The target is the KIX domain-containing Mediator complex subunit 15 protein from Stephania, or possibly just one domain of it. The site combines a helical surface, where hydrophobic side chains lie among charged ones, with neighboring loops.

Target sequence: MRMVSRRSERVEPPPPHFPNWRAQLDPASRSRIINKIMETLRRHLPISGPEGLIELQKIAVRFEEKIFDSASSQTDYLRKLSLKMLTMETKSQSTGGHNSSQASSAT

The binder is a nanobody that starts as: EVKLVESGGGLVQPGGSLRLSCAASGSISDYIYMGWYRQTPGKQRDLVADIYIAGLTRYGDSVKGRFTISRDNTKNTVYLQMNSLKPEDTAVYYCYGYDWDGNSYWGQGTQVTVSS

Backbone model:
């Protein structure tokens, strides 16, 4: 009989003394975060067209991986993401009036 | 603090070549985007060429086929190879970088003059 109810690696609960927060963060949550990173970068980089969107996705994946790999918990991961995203938004809003040119403006 | 330093500008005859260098004080891997812009007096800086960390390159219409942007991680430098130079390429050329934290950096600029 096929194991209809569970995968074999899902039969055993994770040990409580080794909290593997990365294994418990579902892939759909990471994909939604990657898409949000893409939207933020798209507003700050002069990127366009199909090749540009592919490049943005590669950058966003690397961005998320750096934070995912450095975080100590899911709470720390979300905190680091939120802070980094806020920092990027704040700097974009302040750069447009200070320099004579806007290097990060979307065109 | 000085993060990006341009070099390689100068005086050249029409049809000549120059290579500009942009040296990063840290690692060029710190920048998700680097680009070359140029400015003539009284005008805004125009995109010449740019390069993204994953390898995408772009060129302004007036320089396509004549200019090439590249990265050399071992020399920690972004290059602009300029061939078939024309008088209208005369400008101050600036290196620009945008890092993973959303900080923008401009170099000091290097003068390129194309004159017979």
């Amino acid at each position: 009989m096929r194991m209809v109810s569970r995968r074999s690696e899902r039969v055993e609960p994770p040990p409580p003394h080794f909290p593997n927060w990365r294994a418990q963060l579902d892939p759909a949550s990471r994909s939604r975060i990657i898409n949000k990173i893409m939207e933020t970068l798209r507003r700050h980089l002069p990127i366009s067209g199909p090749e540009g969107l592919i490049e943005l996705q590669k950058i966003a994946v690397r961005f998320e991986e750096k934070i995912f790999d450095s975080a100590s918990s899911q709470t720390d991961y979300l905190r680091k993401l939120s802070l980094k995203m806020l920092t990027m938004e704040t700097k974009s809003q302040s750069t447009g009036g200070h320099n004579s040119s806007q290097a990060s403006s979307a065109t | 603090e000085v993060k990006l330093v341009e070099s390689g500008g100068g005086l050249v005859q029409p049809g000549g070549s120059l290579r500009l260098s942009c040296a990063a004080s840290g690692s060029i891997s710190d920048y998700i985007y680097m680009g070359w812009y140029r400015q003539t007096p009284g005008k805004q800086r125009d995109l010449v060429a740019d390069i993204y960390i994953a390898g995408l390159t772009r060129y302004g219409d007036s320089v396509k086929g004549r200019f090439t942007i590249s990265r050399d991680n071992t020399k920690n430098t972004v290059y602009l190879q300029m061939n078939s130079l024309k008088p209208e390429d005369t400008a101050v050329y600036y290196c620009y970088g945008y890092d993973w934290d959303g900080n923008s950096y401009w170099g000091q600029g290097t003068q390129v003059t194309v004159s017979s």

All structures and effects on binding here come from modeling, and none has been tested experimentally. Residues are numbered sequentially along each chain, without an antibody numbering scheme.

In the starting model, the binder's CDR2 loop lies against target E55 and the loop around P46. In CDR3, W100 rests on target I59, R62, F63 and K66, while D101 pairs with target K84. Each mutant of the binder is compared with the parent sequence, the best design up to that point.

Y to V at position 52, in CDR2, is predicted to bind far more weakly. The tyrosine spans target L45, I47, E55 and I59 and hydrogen bonds to the backbone of P46. Valine is probably too short to do this, though the mutant yields no reliable structure to check.

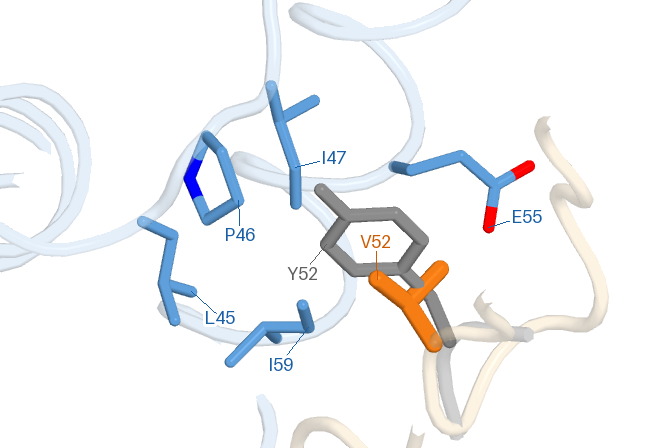
Y to V at position 52, with the old side chain in gray, the new one in orange and target L45, P46, I47, E55 and I59 in blue. Here and below, any dashes link polar atoms that lie close in one sampled model; the text follows the consensus of the predictions, so the two can differ.

Next door, I to Y at position 53 ranks better. Isoleucine only grazes the target helix, whereas tyrosine lies against target R62 and hydrogen bonds to it, and its backbone bonds to E55. These gains seem to outweigh a few contacts lost as the binder shifts. Y53 joins the parent sequence.

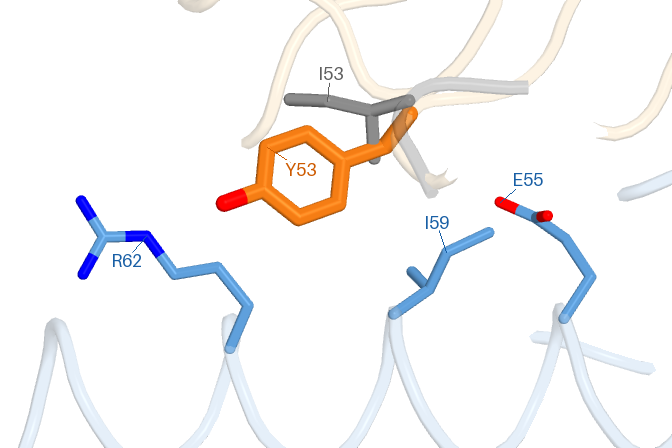
I to Y at position 53, beside target E55, I59 and R62.

Together, L to Y at position 56 and N to D at position 103 are predicted to tighten binding. In CDR2, Y56 keeps leucine's contacts with target E51 and E55, adds I47 and G52, and hydrogen bonds to the S48 backbone. In CDR3, D103 turns a hydrogen bond with target K91 into a salt bridge. Either could explain the gain, and both are carried forward, although binder Y53 loses its hydrogen bond to target R62.

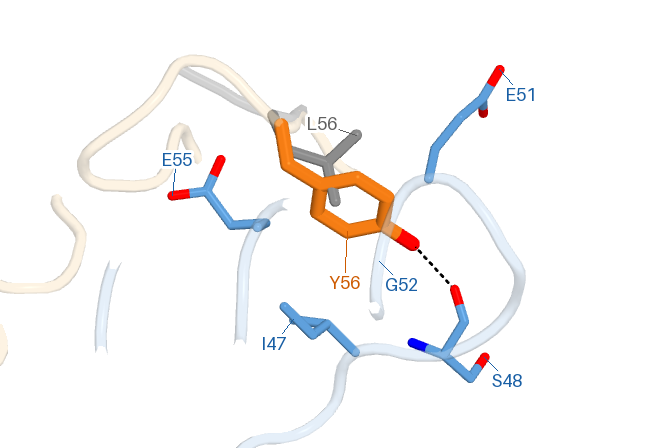
L to Y at position 56, among target I47, S48, E51, G52 and E55.

Y to W at position 53 ranks worse. Tryptophan still touches target I59 and R62, but the backbone hydrogen bond to E55 disappears, perhaps because the larger ring nudges the loop out of place.

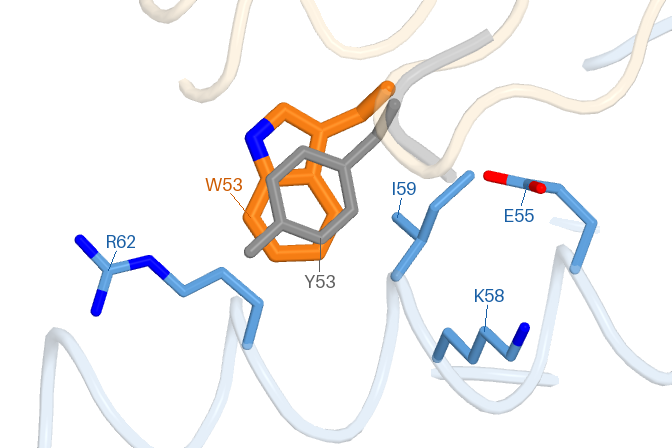
Y to W at position 53, with target E55, K58, I59 and R62.

Y to S at position 53 is predicted to be very damaging. The mutant cannot be placed on the target with confidence. Serine retains a hydroxyl but presumably lacks the surface to cover target I59 and R62.

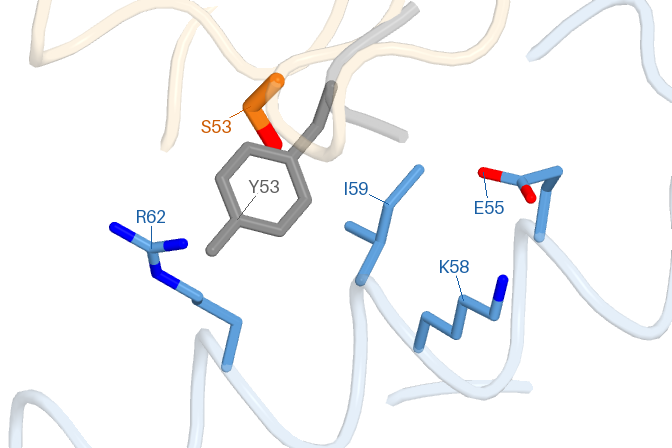
Y to S at position 53, near target E55, K58, I59 and R62.

With Y to Q at position 56, the design ranks far worse and has no dependable modeled complex. A flexible, polar amide is probably a poor replacement for a flat ring lying across target I47, E51, G52 and E55.

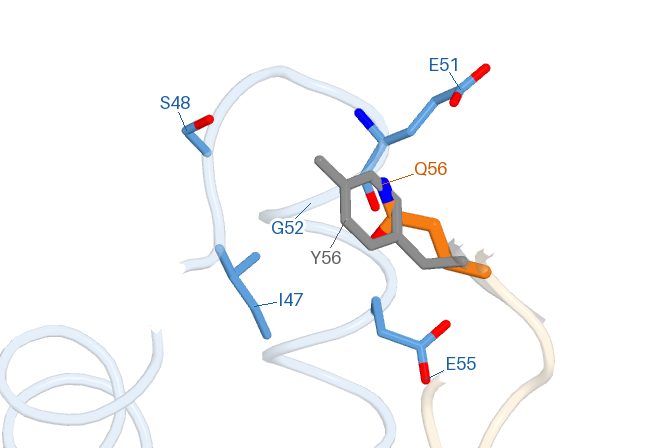
Y to Q at position 56, with target I47, S48, E51, G52 and E55.

Y to T at position 56 is predicted to destabilize the complex greatly. Threonine adds a hydrogen bond to target E55 but no longer reaches E51, G52 or the S48 backbone. The new bond apparently cannot repay the lost coverage.

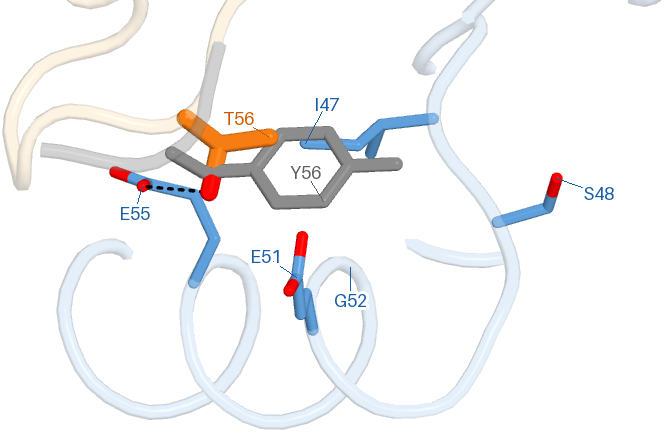
Y to T at position 56, beside target I47, S48, E51, G52 and E55.

A mutant combining W to M at position 100 with D to Y at position 103 ranks far worse. It gives up both the broad ring on target I59, R62, F63 and K66 and the charge that pairs with K91. No trustworthy structure emerges, and the two effects cannot be separated.

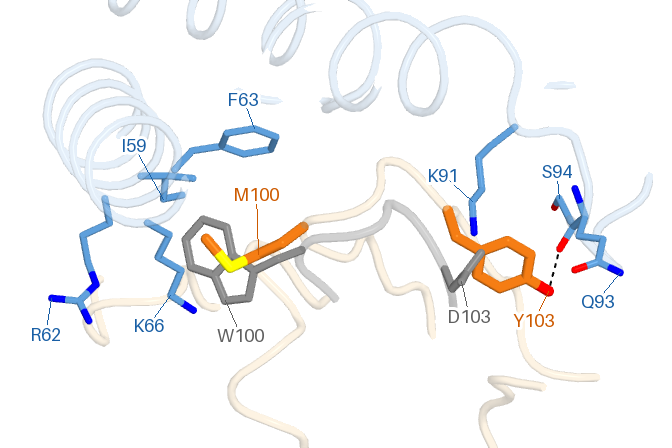
W to M at position 100 and D to Y at position 103, with target I59, R62, F63, K66 and K91.

Pairing I to A at position 32 with D to G at position 101 is predicted to weaken binding sharply. In CDR1, alanine still touches target I59, but in CDR3, glycine forfeits the salt bridge to target K84 and a backbone hydrogen bond to K91. The binder also moves, and its Y53 and A54 lose their backbone bonds to target E55. The missing charge is a plausible cause, though neither substitution is tested alone.

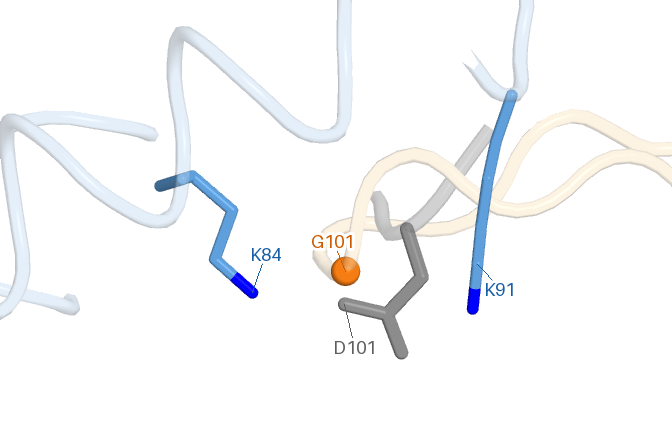
D to G at position 101, near target K84 and K91.

D to E at position 50, in CDR2, is predicted to be advantageous. Aspartate makes no consistent contact, and the longer glutamate only brushes target P46 and H98. The binder settles differently, but these slight contacts do not explain the gain. E50 enters the parent sequence.

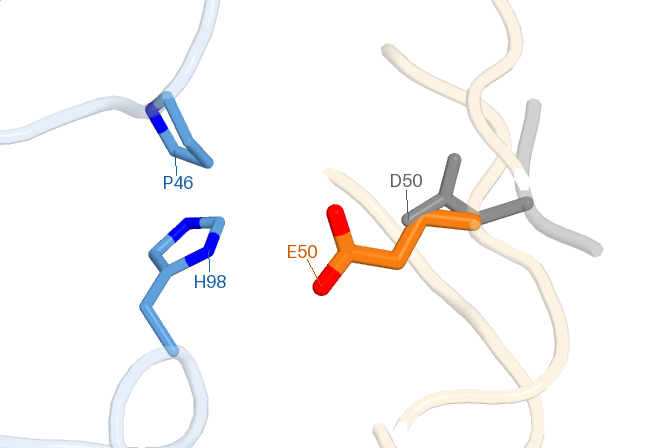
D to E at position 50, with target P46 and H98.

Y to F at position 96, in CDR3, ranks about the same. Removing the hydroxyl costs a steady contact with target G97, which seems to matter little. The parent sequence keeps Y96.

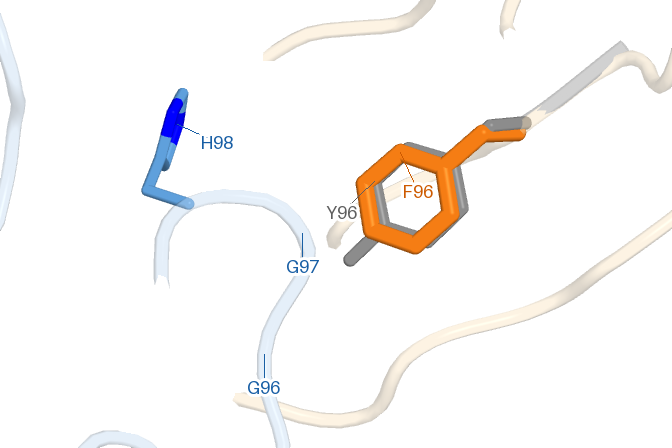
Y to F at position 96, beside target G96, G97 and H98.

In CDR1, Y to V at position 33 is predicted to be tolerated, with no gain, and is not kept. Valine still touches target H98 but loses the hydrogen bond to it and the contact with L45. Binder Y96 and Y98 pick up contacts with target H98, which may compensate.

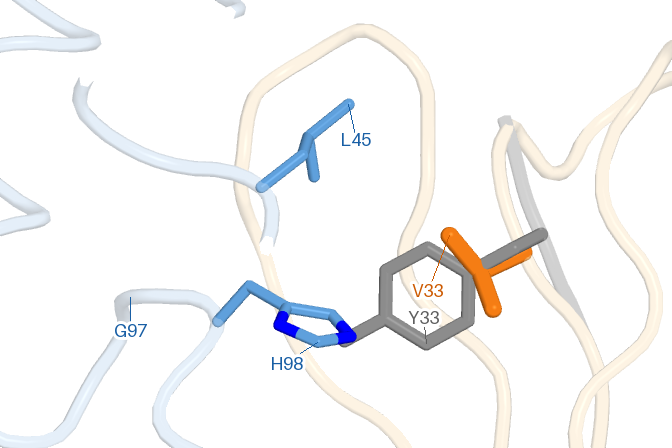
Y to V at position 33, with target L45, G97 and H98.

Y to R at position 52 ranks far worse, and its placement on the target is uncertain. In the current parent sequence, the tyrosine sits against target I47 and E55. Arginine could in principle pair with that glutamate, but the spot seems to prefer a ring to a complementary charge.

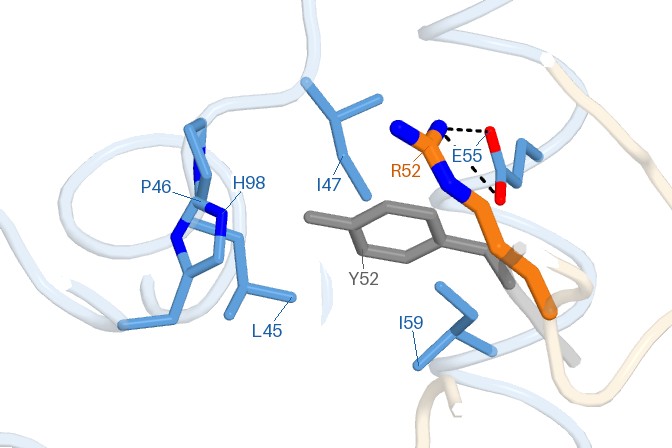
Y to R at position 52, among target L45, P46, I47, E55 and I59.

For Y to N at position 52, the prediction is much weaker binding, again without a reliable complex. A small polar side chain probably leaves target I47 poorly covered. Hydrophobic, charged and polar replacements have now all fallen well short of this tyrosine.

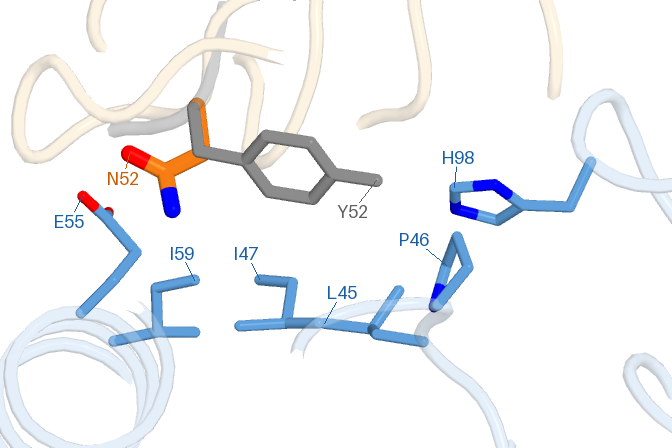
Y to N at position 52, overlaid on the earlier design's pose, with target L45, P46, I47, E55 and I59.

Y to W at position 33, together with E to D at position 50, is predicted to destabilize the complex. Tryptophan keeps the contact with target L45 but loses H98, and binder D101 loses its backbone bond to target K91. Since D50 has already ranked below E50, the reversal could account for the result without any harm from tryptophan.

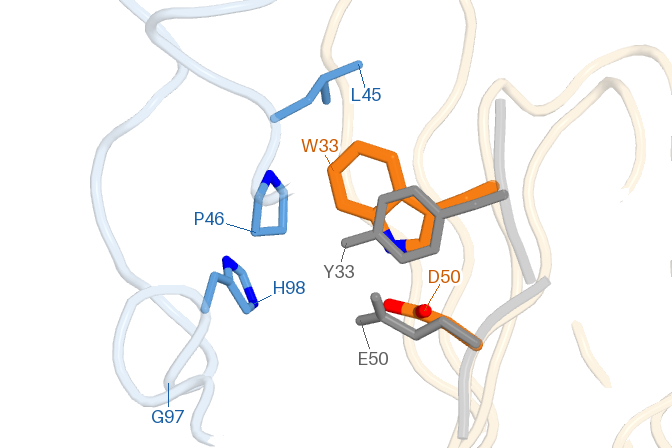
Y to W at position 33 and E to D at position 50, near target L45, P46, G97 and H98.

The combination of Y to H at position 56 and D to W at position 101 is predicted to be highly damaging. Histidine preserves the tyrosine's contacts, while tryptophan merely leans on target K84, losing the salt bridge and the backbone bond to K91. This points toward position 101, although the smaller ring at 56 may contribute.

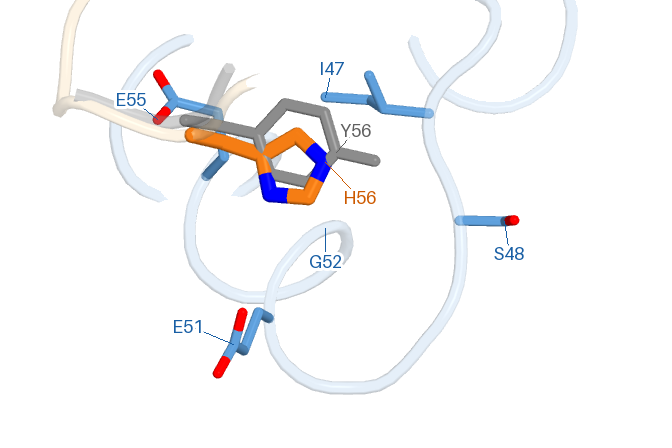
Y to H at position 56, with target I47, S48, E51, G52 and E55.

G to E at position 102, in CDR3, leaves the ranking essentially unchanged. Glycine hardly meets the target, whereas glutamate hydrogen bonds to target T87 and, through its backbone, to K91. However, the binder shifts and its D101 loses the salt bridge to target K84, so gains and losses may cancel. G102 stays.

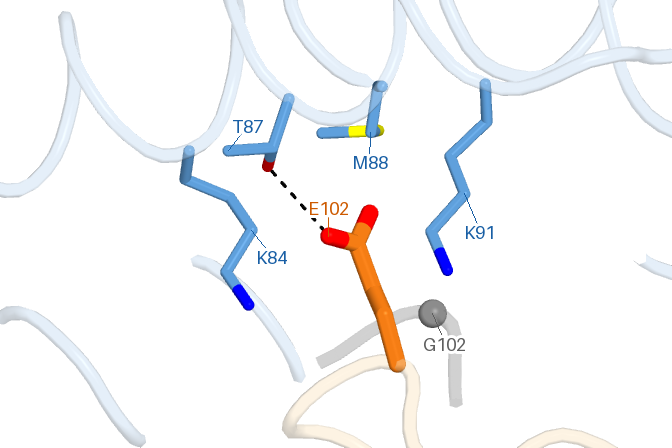
G to E at position 102, beside target K84, T87, M88 and K91.

Y to L at position 33 is predicted to bind about as tightly as the parent sequence and is not adopted. Leucine loses target H98 and only skims L45, suggesting that the tyrosine's contacts are dispensable.

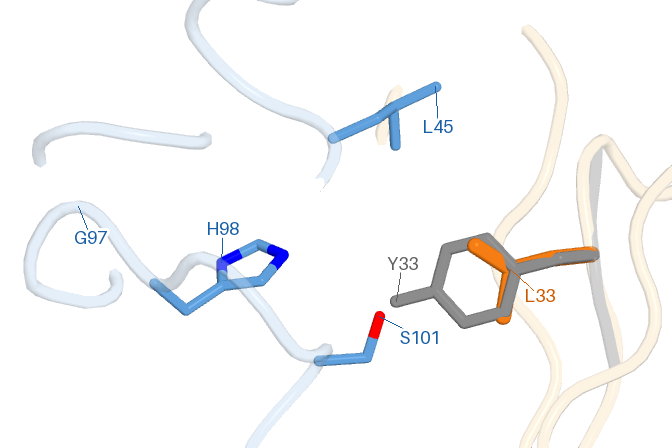
Y to L at position 33, with target L45, G97, H98 and S101.

Y to N at position 33 plus S to Y at position 104 ranks level with the parent sequence. Asparagine keeps a hydrogen bond to target H98 but gives up the packing on it and L45. In CDR3, where serine scarcely reached target G96, Y104 lies against H98 and hydrogen bonds to it. The substitutions may offset each other or both be neutral, and neither is kept.

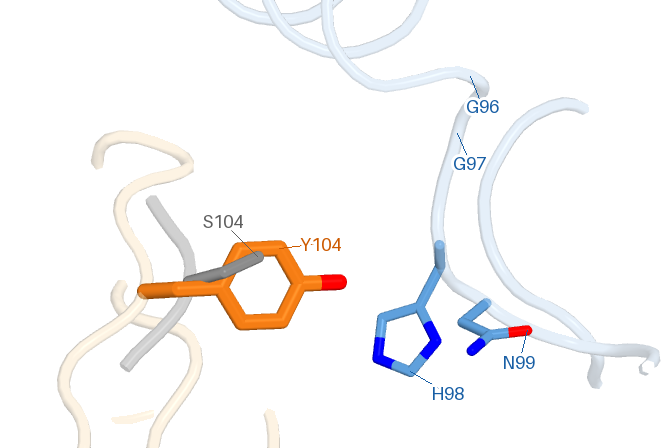
S to Y at position 104, near target G96, G97, H98 and N99.

The best design overall carries D to E at position 50, I to Y at position 53, L to Y at position 56 and N to D at position 103. It ranks far better than the start, and its interface is modeled with confidence.

Final sequence: EVKLVESGGGLVQPGGSLRLSCAASGSISDYIYMGWYRQTPGKQRDLVAEIYYAGYTRYGDSVKGRFTISRDNTKNTVYLQMNSLKPEDTAVYYCYGYDWDGDSYWGQGTQVTVSS

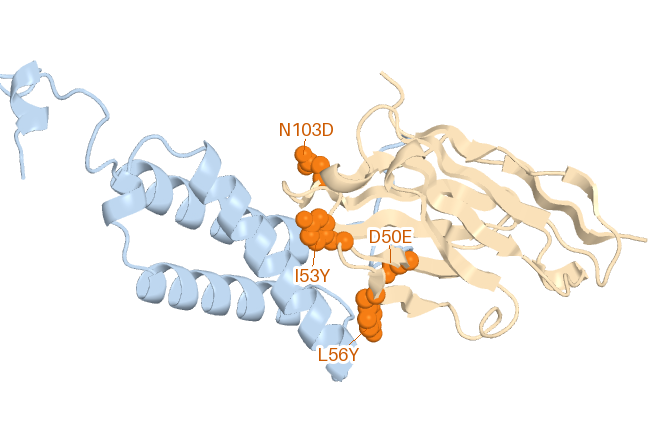
The whole final complex, with the target in pale blue, the binder in pale orange and the side chains that differ from the start as orange spheres.

Against this target, the predictions favor a CDR2 with tyrosines at positions 52, 53 and 56, covering target I47 and the helix from E51 to R62, while the backbone of binder residues 53 to 56 hydrogen bonds to target E55. They also prefer glutamate to aspartate at position 50, for unclear reasons. In CDR3, they favor tryptophan at 100 on the patch around target I59 and F63, and aspartates at 101 and 103 facing target K84 and K91, though this evidence comes from paired substitutions.

Binder positions 33, 96, 102 and 104 appear to leave room for variation, and extra contacts there bring no predicted gain. The changes to avoid are small or flexible side chains in place of the CDR2 tyrosines, the bulkier tryptophan at 53, and probably any that remove the large ring at 100 or the negative charges facing the target's lysines.